The target was a four-helix bundle protein from Bacteroidota, and the sequence used may represent a single domain of it. The site was a largely helical surface, with aromatic and aliphatic side chains set among charged ones, many of them basic.

Target sequence: MRDPNQFSFKNLIVWQKAMEFVSLSFDITENIAGHFRIKEQLESASASIAQNIAEGEGRISMKENIQYLYFARGSLYEAITLLIVLHRKGFITEEQLAKQENIGLEIVKMINQLVKRKKDQLGGK

The starting design was a 72-residue minibinder that laid its first two helices and their connecting loop across this surface.

Starting sequence: DLFEFLEAVNRYAQAVLELALIADFSDEEVEMLLEILKLIRRLQRATDEEEKRRLREEIERRIEEAKREMSQ

Computed backbone of the complex, before any changes:
Amino acid sequence: MRDPNQFSFKNLIVWQKAMEFVSLSFDITENIAGHFRIKEQLESASASIAQNIAEGEGRISMKENIQYLYFARGSLYEAITLLIVLHRKGFITEEQLAKQENIGLEIVKMINQLVKRKKDQLGGK
Amino acid sequence: DLFEFLEAVNRYAQAVLELALIADFSDEEVEMLLEILKLIRRLQRATDEEEKRRLREEIERRIEEAKREMSQ
Repeated sequence: MRDPNQFSFKNLIVWQKAMEFVSLSFDITENIAGHFRIKEQLESASASIAQNIAEGEGRISMKENIQYLYFARGSLYEAITLLIVLHRKGFITEEQLAKQENIGLEIVKMINQLVKRKKDQLGGK
Repeated sequence: DLFEFLEAVNRYAQAVLELALIADFSDEEVEMLLEILKLIRRLQRATDEEEKRRLREEIERRIEEAKREMSQ
């Protein structure tokens, strides 16, 4: 649902999915005792996904917009890596990991589509 | 080339993700992965071309070392 009185990035489905990913990451870290370094890294990487998508939408330059989409995709890979570590260490369940991975795949697909469309508009490179 | 650089940064992050799938997760291996992730973040934010080059070399070196140690 689109609302013209909101910041434009809030209308992006990819941003909405990124915020869902962030919410799930914080739910996970809230329920793990200790391990502050990896928890902070997961929270930071997760938040960066949404932050970079939003920041890219605020750029006048389409080239910079694309750059921030690449940043978001990199942050997503980092967040998934940290979730795999947490799962292998026994701090989260396979169901928690799979849920985050499924949302992550949706985000990656949307980012890939946006990058392609914006590159085509820019003239390719 | 900006887009080539951004693709490289993303490929490094993907390589680390693949290492996480095969690691035995000793404390040493976890720290190895976390350090590479820190370097990738630094590379992503770098603006100086010499710093970018040095970080790419270091990241590549560490990824290859990790592959060797974790794939035994």

All structures and changes in binding described here came from computation, not experiment. Each step mutated the best design so far, called the reference, and was compared with it; mutations were carried forward only where stated.

## Step 1: L2→W

L2→W made the design less likely to bind, by the model. In the binder's first helix, leucine had rested against target K63 and Q67. Tryptophan kept both contacts and added a hydrogen bond to Q67, while binder E7 gained a salt bridge to target K119. These gains did not explain the decline, although the bulky ring may have been awkward to accommodate.

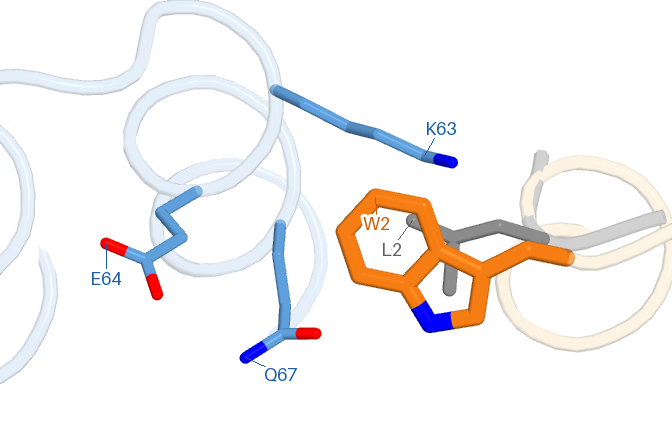
L2→W beside target K63, E64 and Q67, with the old side chain in gray, the new one in orange and target residues in blue. Throughout, dashed lines are the polar contacts of just the one model drawn; the description keeps to bonds found in a majority of the models.

## Step 2: L2→V

With L2→V, the predicted likelihood of binding was essentially unchanged. The shorter valine still touched target Q67 but no longer reached K63, suggesting that this particular contact was dispensable.

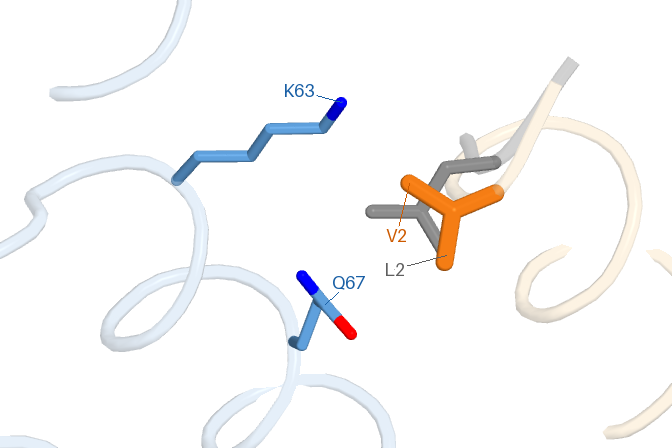
L2→V with target K63 and Q67.

## Step 3: L2→R/L21→F

The model judged L2→R/L21→F less likely to bind. Arginine kept the contact with target Q67 but lost K63, whose positive charge it shared. Further along the first helix, phenylalanine stayed against target I84, but the backbone hydrogen bond from position 21 to target R88 disappeared. Either mutation could have been responsible.

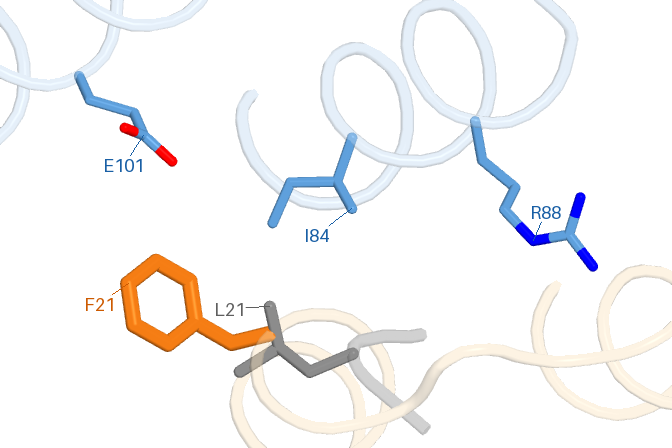
L21→F with target I84, R88 and E101.

## Step 4: L34→M

L34→M raised the modelled likelihood of binding and became the reference. In the second helix, leucine had only grazed target Q41 and L82. Methionine lay against target R37, I38 and Q41, with a hydrogen bond to Q41 involving the backbone, and binder K38 also came into contact with Q41. The longer, flexible side chain probably filled space that branched leucine could not reach.

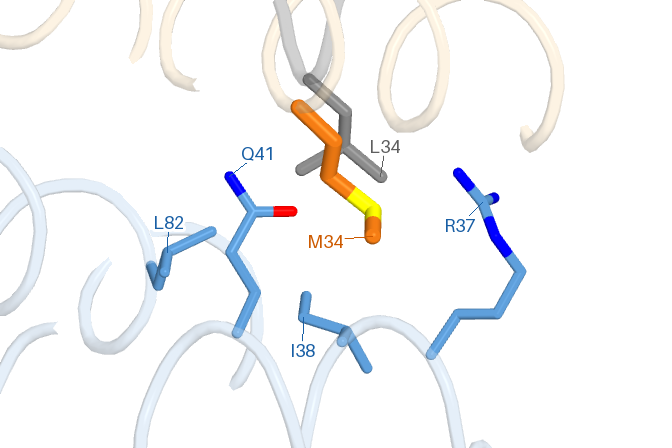
L34→M among target R37, I38, Q41 and L82.

## Step 5: E35→L

E35→L left the design about as likely to bind in the model. This second-helix glutamate had formed a salt bridge with target R37, whereas leucine made no lasting contact. Binder K38 also ceased to lie near R37, so relief of repulsion may have offset the lost attraction.

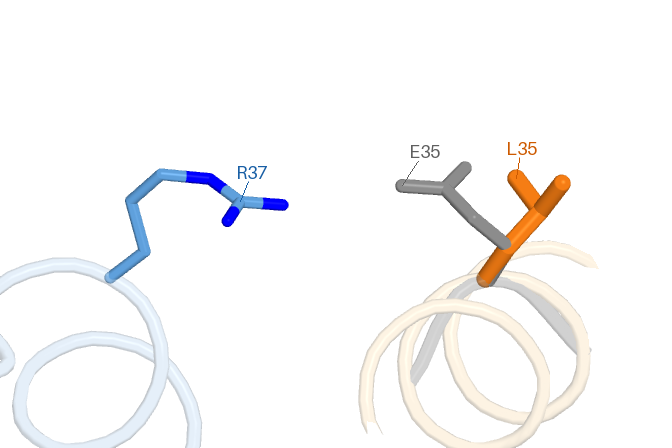
E35→L with target R37.

## Step 6: F25→A

After F25→A, binding was predicted to be about as likely as before. In the connecting loop, phenylalanine had leaned on target V85 and R88. Alanine lost V85 but touched R88 and K89, and the backbone hydrogen bond to K89 survived. Binder R41 also gained contacts with target Q41 and E78. The ring appeared unnecessary for holding the loop in place.

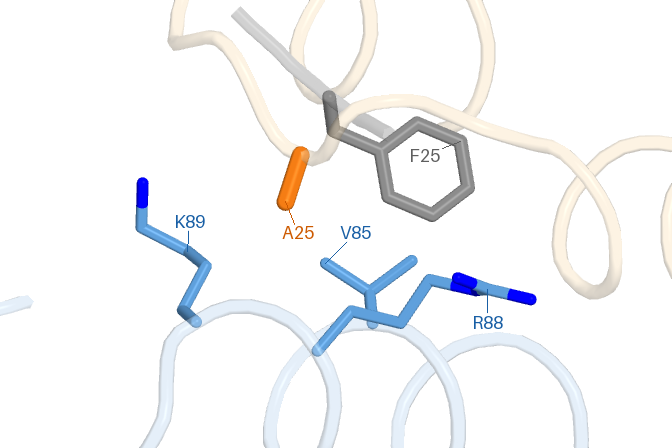
F25→A with target V85, R88 and K89.

## Step 7: A23→H

A23→H made no appreciable difference to the computed chance of binding. The loop alanine had made a backbone hydrogen bond to target R88, which histidine merely brushed. That bond seemed expendable on its own.

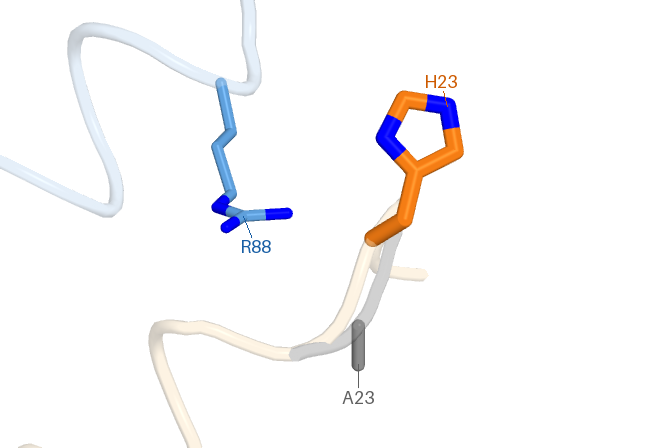
A23→H with target R88.

## Step 8: A13→H/L37→A

Together, A13→H/L37→A made binding less likely in the model. In the first helix, histidine retained alanine's contact with target Y77 and also reached G74. In the second, leucine had covered target E78, T81 and L82, while alanine reached only E78. Lost hydrophobic packing was a plausible cause, as was crowding by histidine, but the two were not separated.

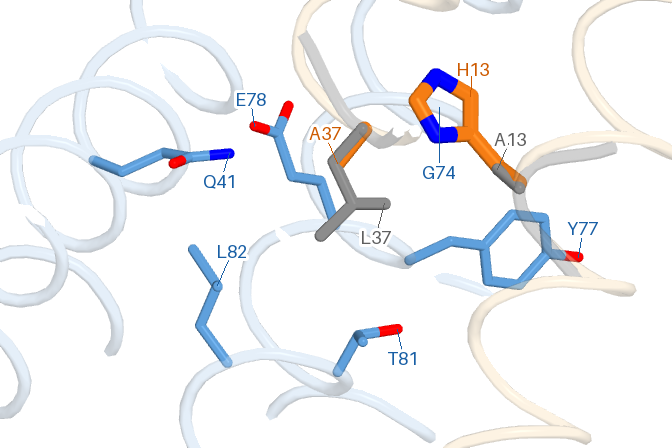
L37→A and A13→H with target Q41, G74, Y77, E78, T81 and L82.

## Step 9: L6→V/V30→T

The predicted likelihood of binding fell with L6→V/V30→T. Valine at position 6 preserved leucine's contacts with target Q67, Y70 and F71. In the second helix, the more polar threonine touched target K89 instead of hydrophobic V85. First-helix contacts also shifted: binder E7 exchanged its salt bridge with target R73 for one with K119, and binder N10 moved from target Y77 toward Y70. Neither mutation could be blamed alone.

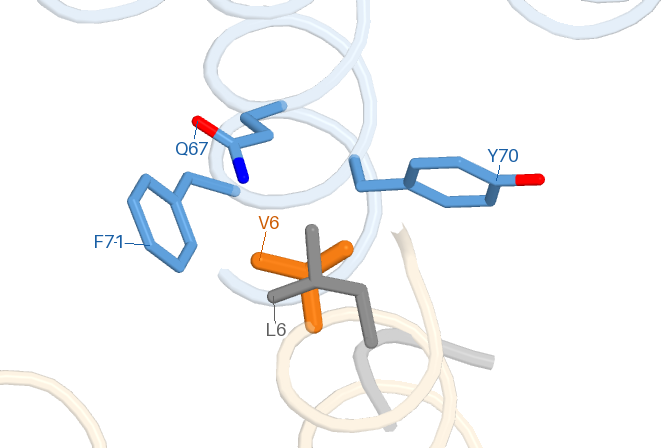
L6→V with target Q67, Y70 and F71.

## Step 10: E7→R

E7→R was far less likely to bind, according to the model. This first-helix glutamate had lain against target Y70, hydrogen-bonded to it and formed a salt bridge with R73. Arginine still touched Y70 but lost both polar interactions and brought a positive charge close to target K119. Binder L17 also slid from target I84 to T81. Charge reversal probably suited this basic patch poorly.

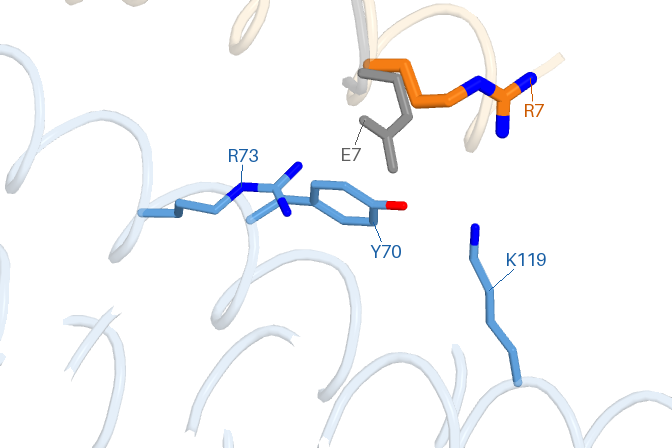
E7→R with target Y70, R73 and K119.

## Step 11: Q44→D

Q44→D lowered the design's modelled chance of binding. Both glutamine and aspartate touched target F71 from the second helix, but the backbone hydrogen bond between binder A20 and target R88 was lost some distance away. The local contacts gave no clear explanation; a short, charged side chain may simply have been a poorer neighbour for the aromatic ring.

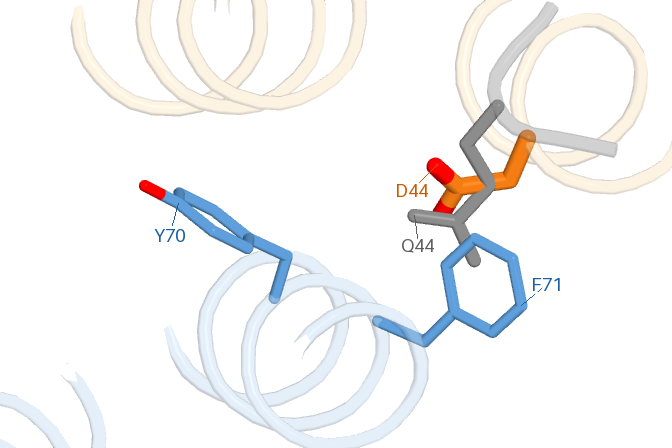
Q44→D with target Y70 and F71.

## Step 12: N10→D/D27→M

By the model, N10→D/D27→M was more likely to bind, and both mutations joined M34 in the new reference. Asparagine had hydrogen-bonded to target R73 and the backbone of Y70. Aspartate gave up the Y70 bond but formed a salt bridge with R73, while staying against Y77. Near the start of the second helix, methionine replaced a salt bridge to target K89 with packing against K89 and F91.

Elsewhere, binder Q44 gained a hydrogen bond to the target's Y70 backbone and binder F25 settled against K89, while binder L6, L17 and M34 lost contact with target F71, I80 and Q41, respectively. A second acid beside R73 and a nonpolar chain beside F91 both made chemical sense, but their contributions were not isolated.

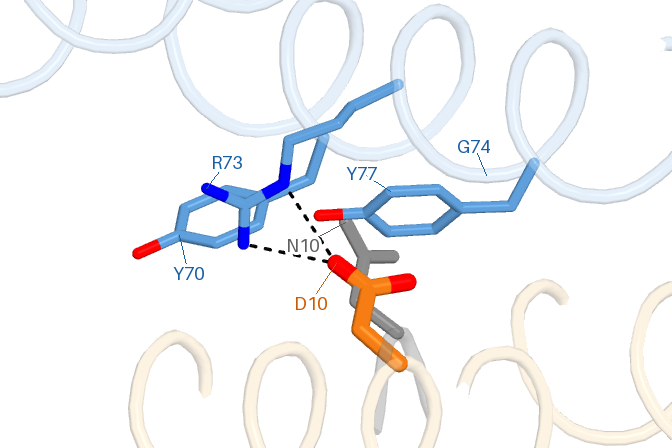
N10→D with target Y70, R73, G74 and Y77.

## Step 13: L2→F/D10→G

L2→F/D10→G sharply reduced the predicted likelihood of binding. Phenylalanine kept leucine's contacts with target K63 and Q67, but glycine lost both the salt bridge to R73 and the packing against Y77. Hydrogen bonds from binder Q14 and Q44 disappeared too, as did binder L17's contact with target I84. Glycine, which also tends to destabilise helices, was the likelier cause, although the earlier result with tryptophan left a large ring at position 2 under suspicion.

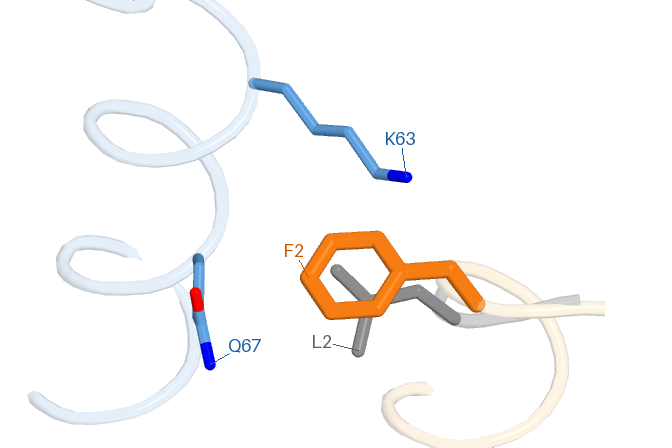
L2→F with target K63 and Q67.

## Step 14: E7→W

The model rated E7→W much less likely to bind. Despite its size, tryptophan made no stable target contact, forfeiting glutamate's interactions with Y70 and R73. Binder F3 lost target K63, binder Q14 lost its hydrogen bond to Y77, and binder L17 again moved from I84 to T81. Renewed contact between binder M34 and target Q41 evidently did not compensate.

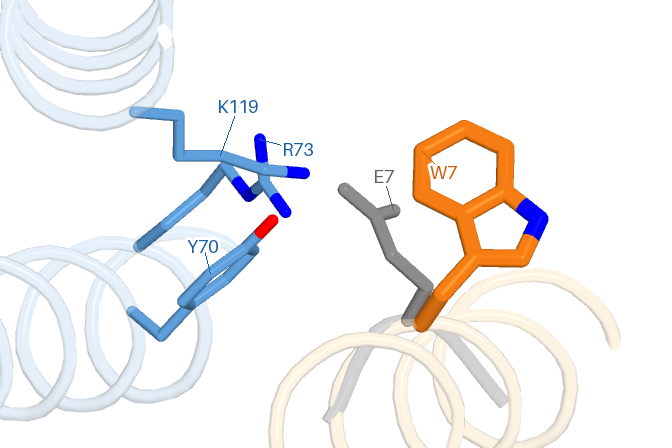
E7→W with target Y70, R73 and K119.

## Step 15: E7→I

With E7→I, binding became far less likely in the model. Isoleucine engaged neither target Y70 nor R73, and binder L17 made the same shift to T81. Basic, aromatic and aliphatic replacements had thus all fared badly, suggesting that glutamate's carboxylate was the important feature and helped position the first helix.

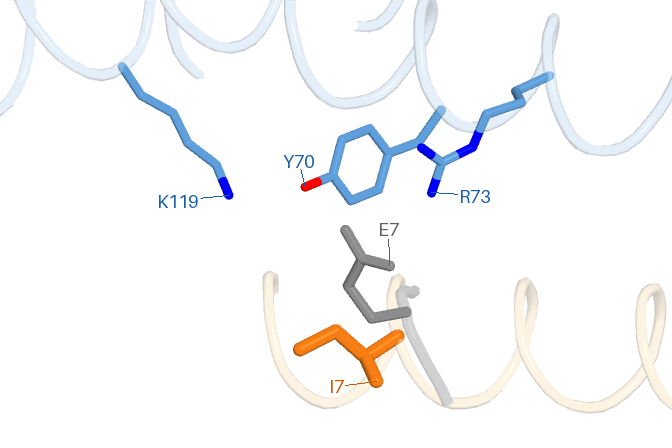
E7→I with target Y70, R73 and K119.

## Step 16: F25→Y

F25→Y was about as likely to bind as the reference, by the model. Tyrosine reproduced the contacts with target V85, R88 and K89, including the backbone hydrogen bond to K89. Binder A20 and A23 lost their backbone bonds to R88 without evident cost, consistent with a tolerant loop.

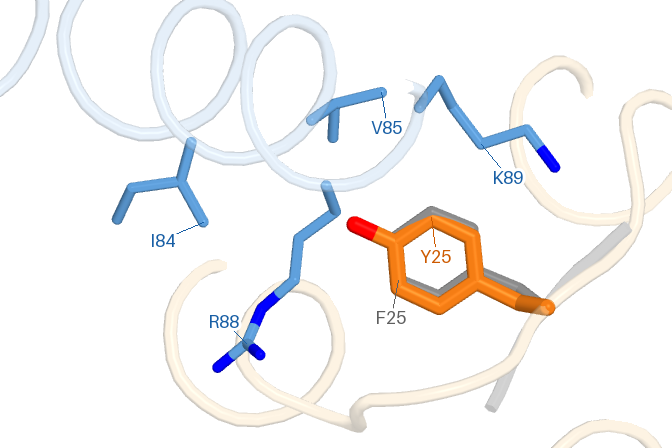
F25→Y with target I84, V85, R88 and K89.

## Step 17: L6→M/K38→P

A large drop in the computed likelihood of binding followed L6→M/K38→P. Methionine kept target Y70 but traded Q67 for F71. Lysine had lain against target Q41, close to the similarly charged R37, whereas proline scarcely reached Q41. Proline lacks the amide hydrogen needed within a helix and may have distorted the second one, though an effect of methionine could not be excluded.

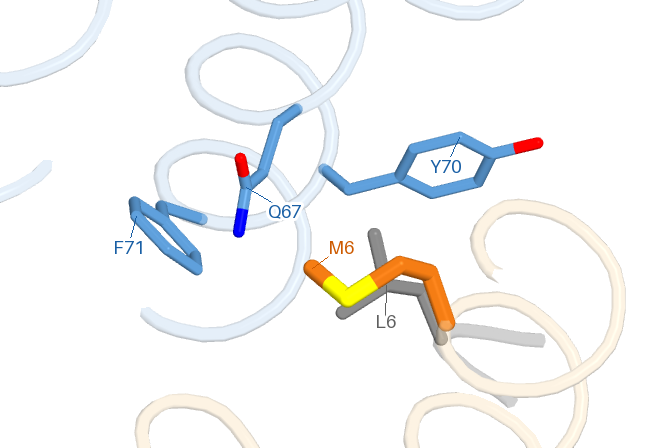
L6→M with target Q67, Y70 and F71.

## Step 18: K38→L

K38→L had little effect on how likely the design was to bind in the model. Leucine kept the contact with target Q41 and removed the positive charge near R37. That repulsion therefore seemed minor, and loss of lysine alone was unlikely to explain the preceding result.

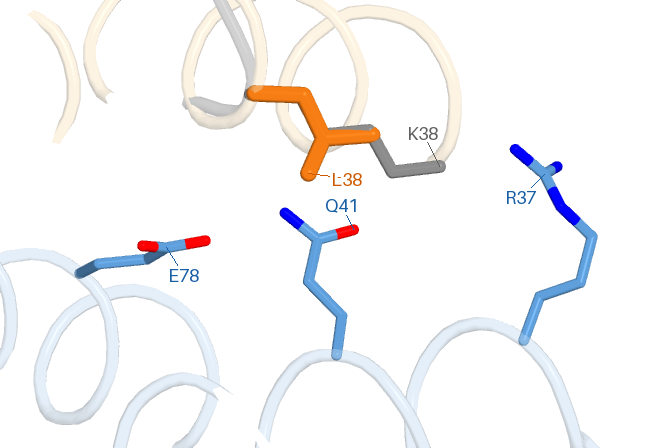
K38→L with target R37, Q41 and E78.

## The resulting design

The best design was that of step 12, carrying N10→D/D27→M/L34→M. By the model, it was far more likely to bind than the starting design, and its interface was predicted with confidence.

Final sequence: DLFEFLEAVDRYAQAVLELALIADFSMEEVEMLMEILKLIRRLQRATDEEEKRRLREEIERRIEEAKREMSQ

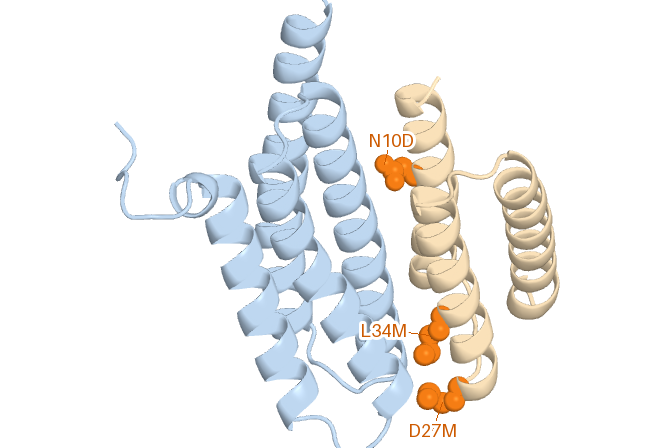
The final complex, with the target in pale blue, the binder in pale orange and side chains that differ from the start as orange spheres.

The predictions favored a binder that presented acidic side chains to target R73. The clearest requirement was glutamate at position 7, which also hydrogen-bonded to target Y70; aspartate at position 10 was supported only through paired mutations. On the second helix, they favored methionine at 34 against target R37, I38 and Q41, and neutral glutamine over aspartate at 44 beside target F71. With less certainty, they favored nonpolar side chains at 27, 30 and 37, facing target F91, V85 and L82. Binder F3, L17 and R41 also contributed contacts, but were never varied.

Positions 23, 25, 35 and 38 tolerated the single substitutions tried, and position 2 accepted valine as well as leucine. The predictions weighed against replacing E7 with a basic or hydrophobic residue, against tryptophan at 2 and aspartate at 44, and, on evidence from paired mutations, against glycine at 10 or proline at 38 within the binding helices.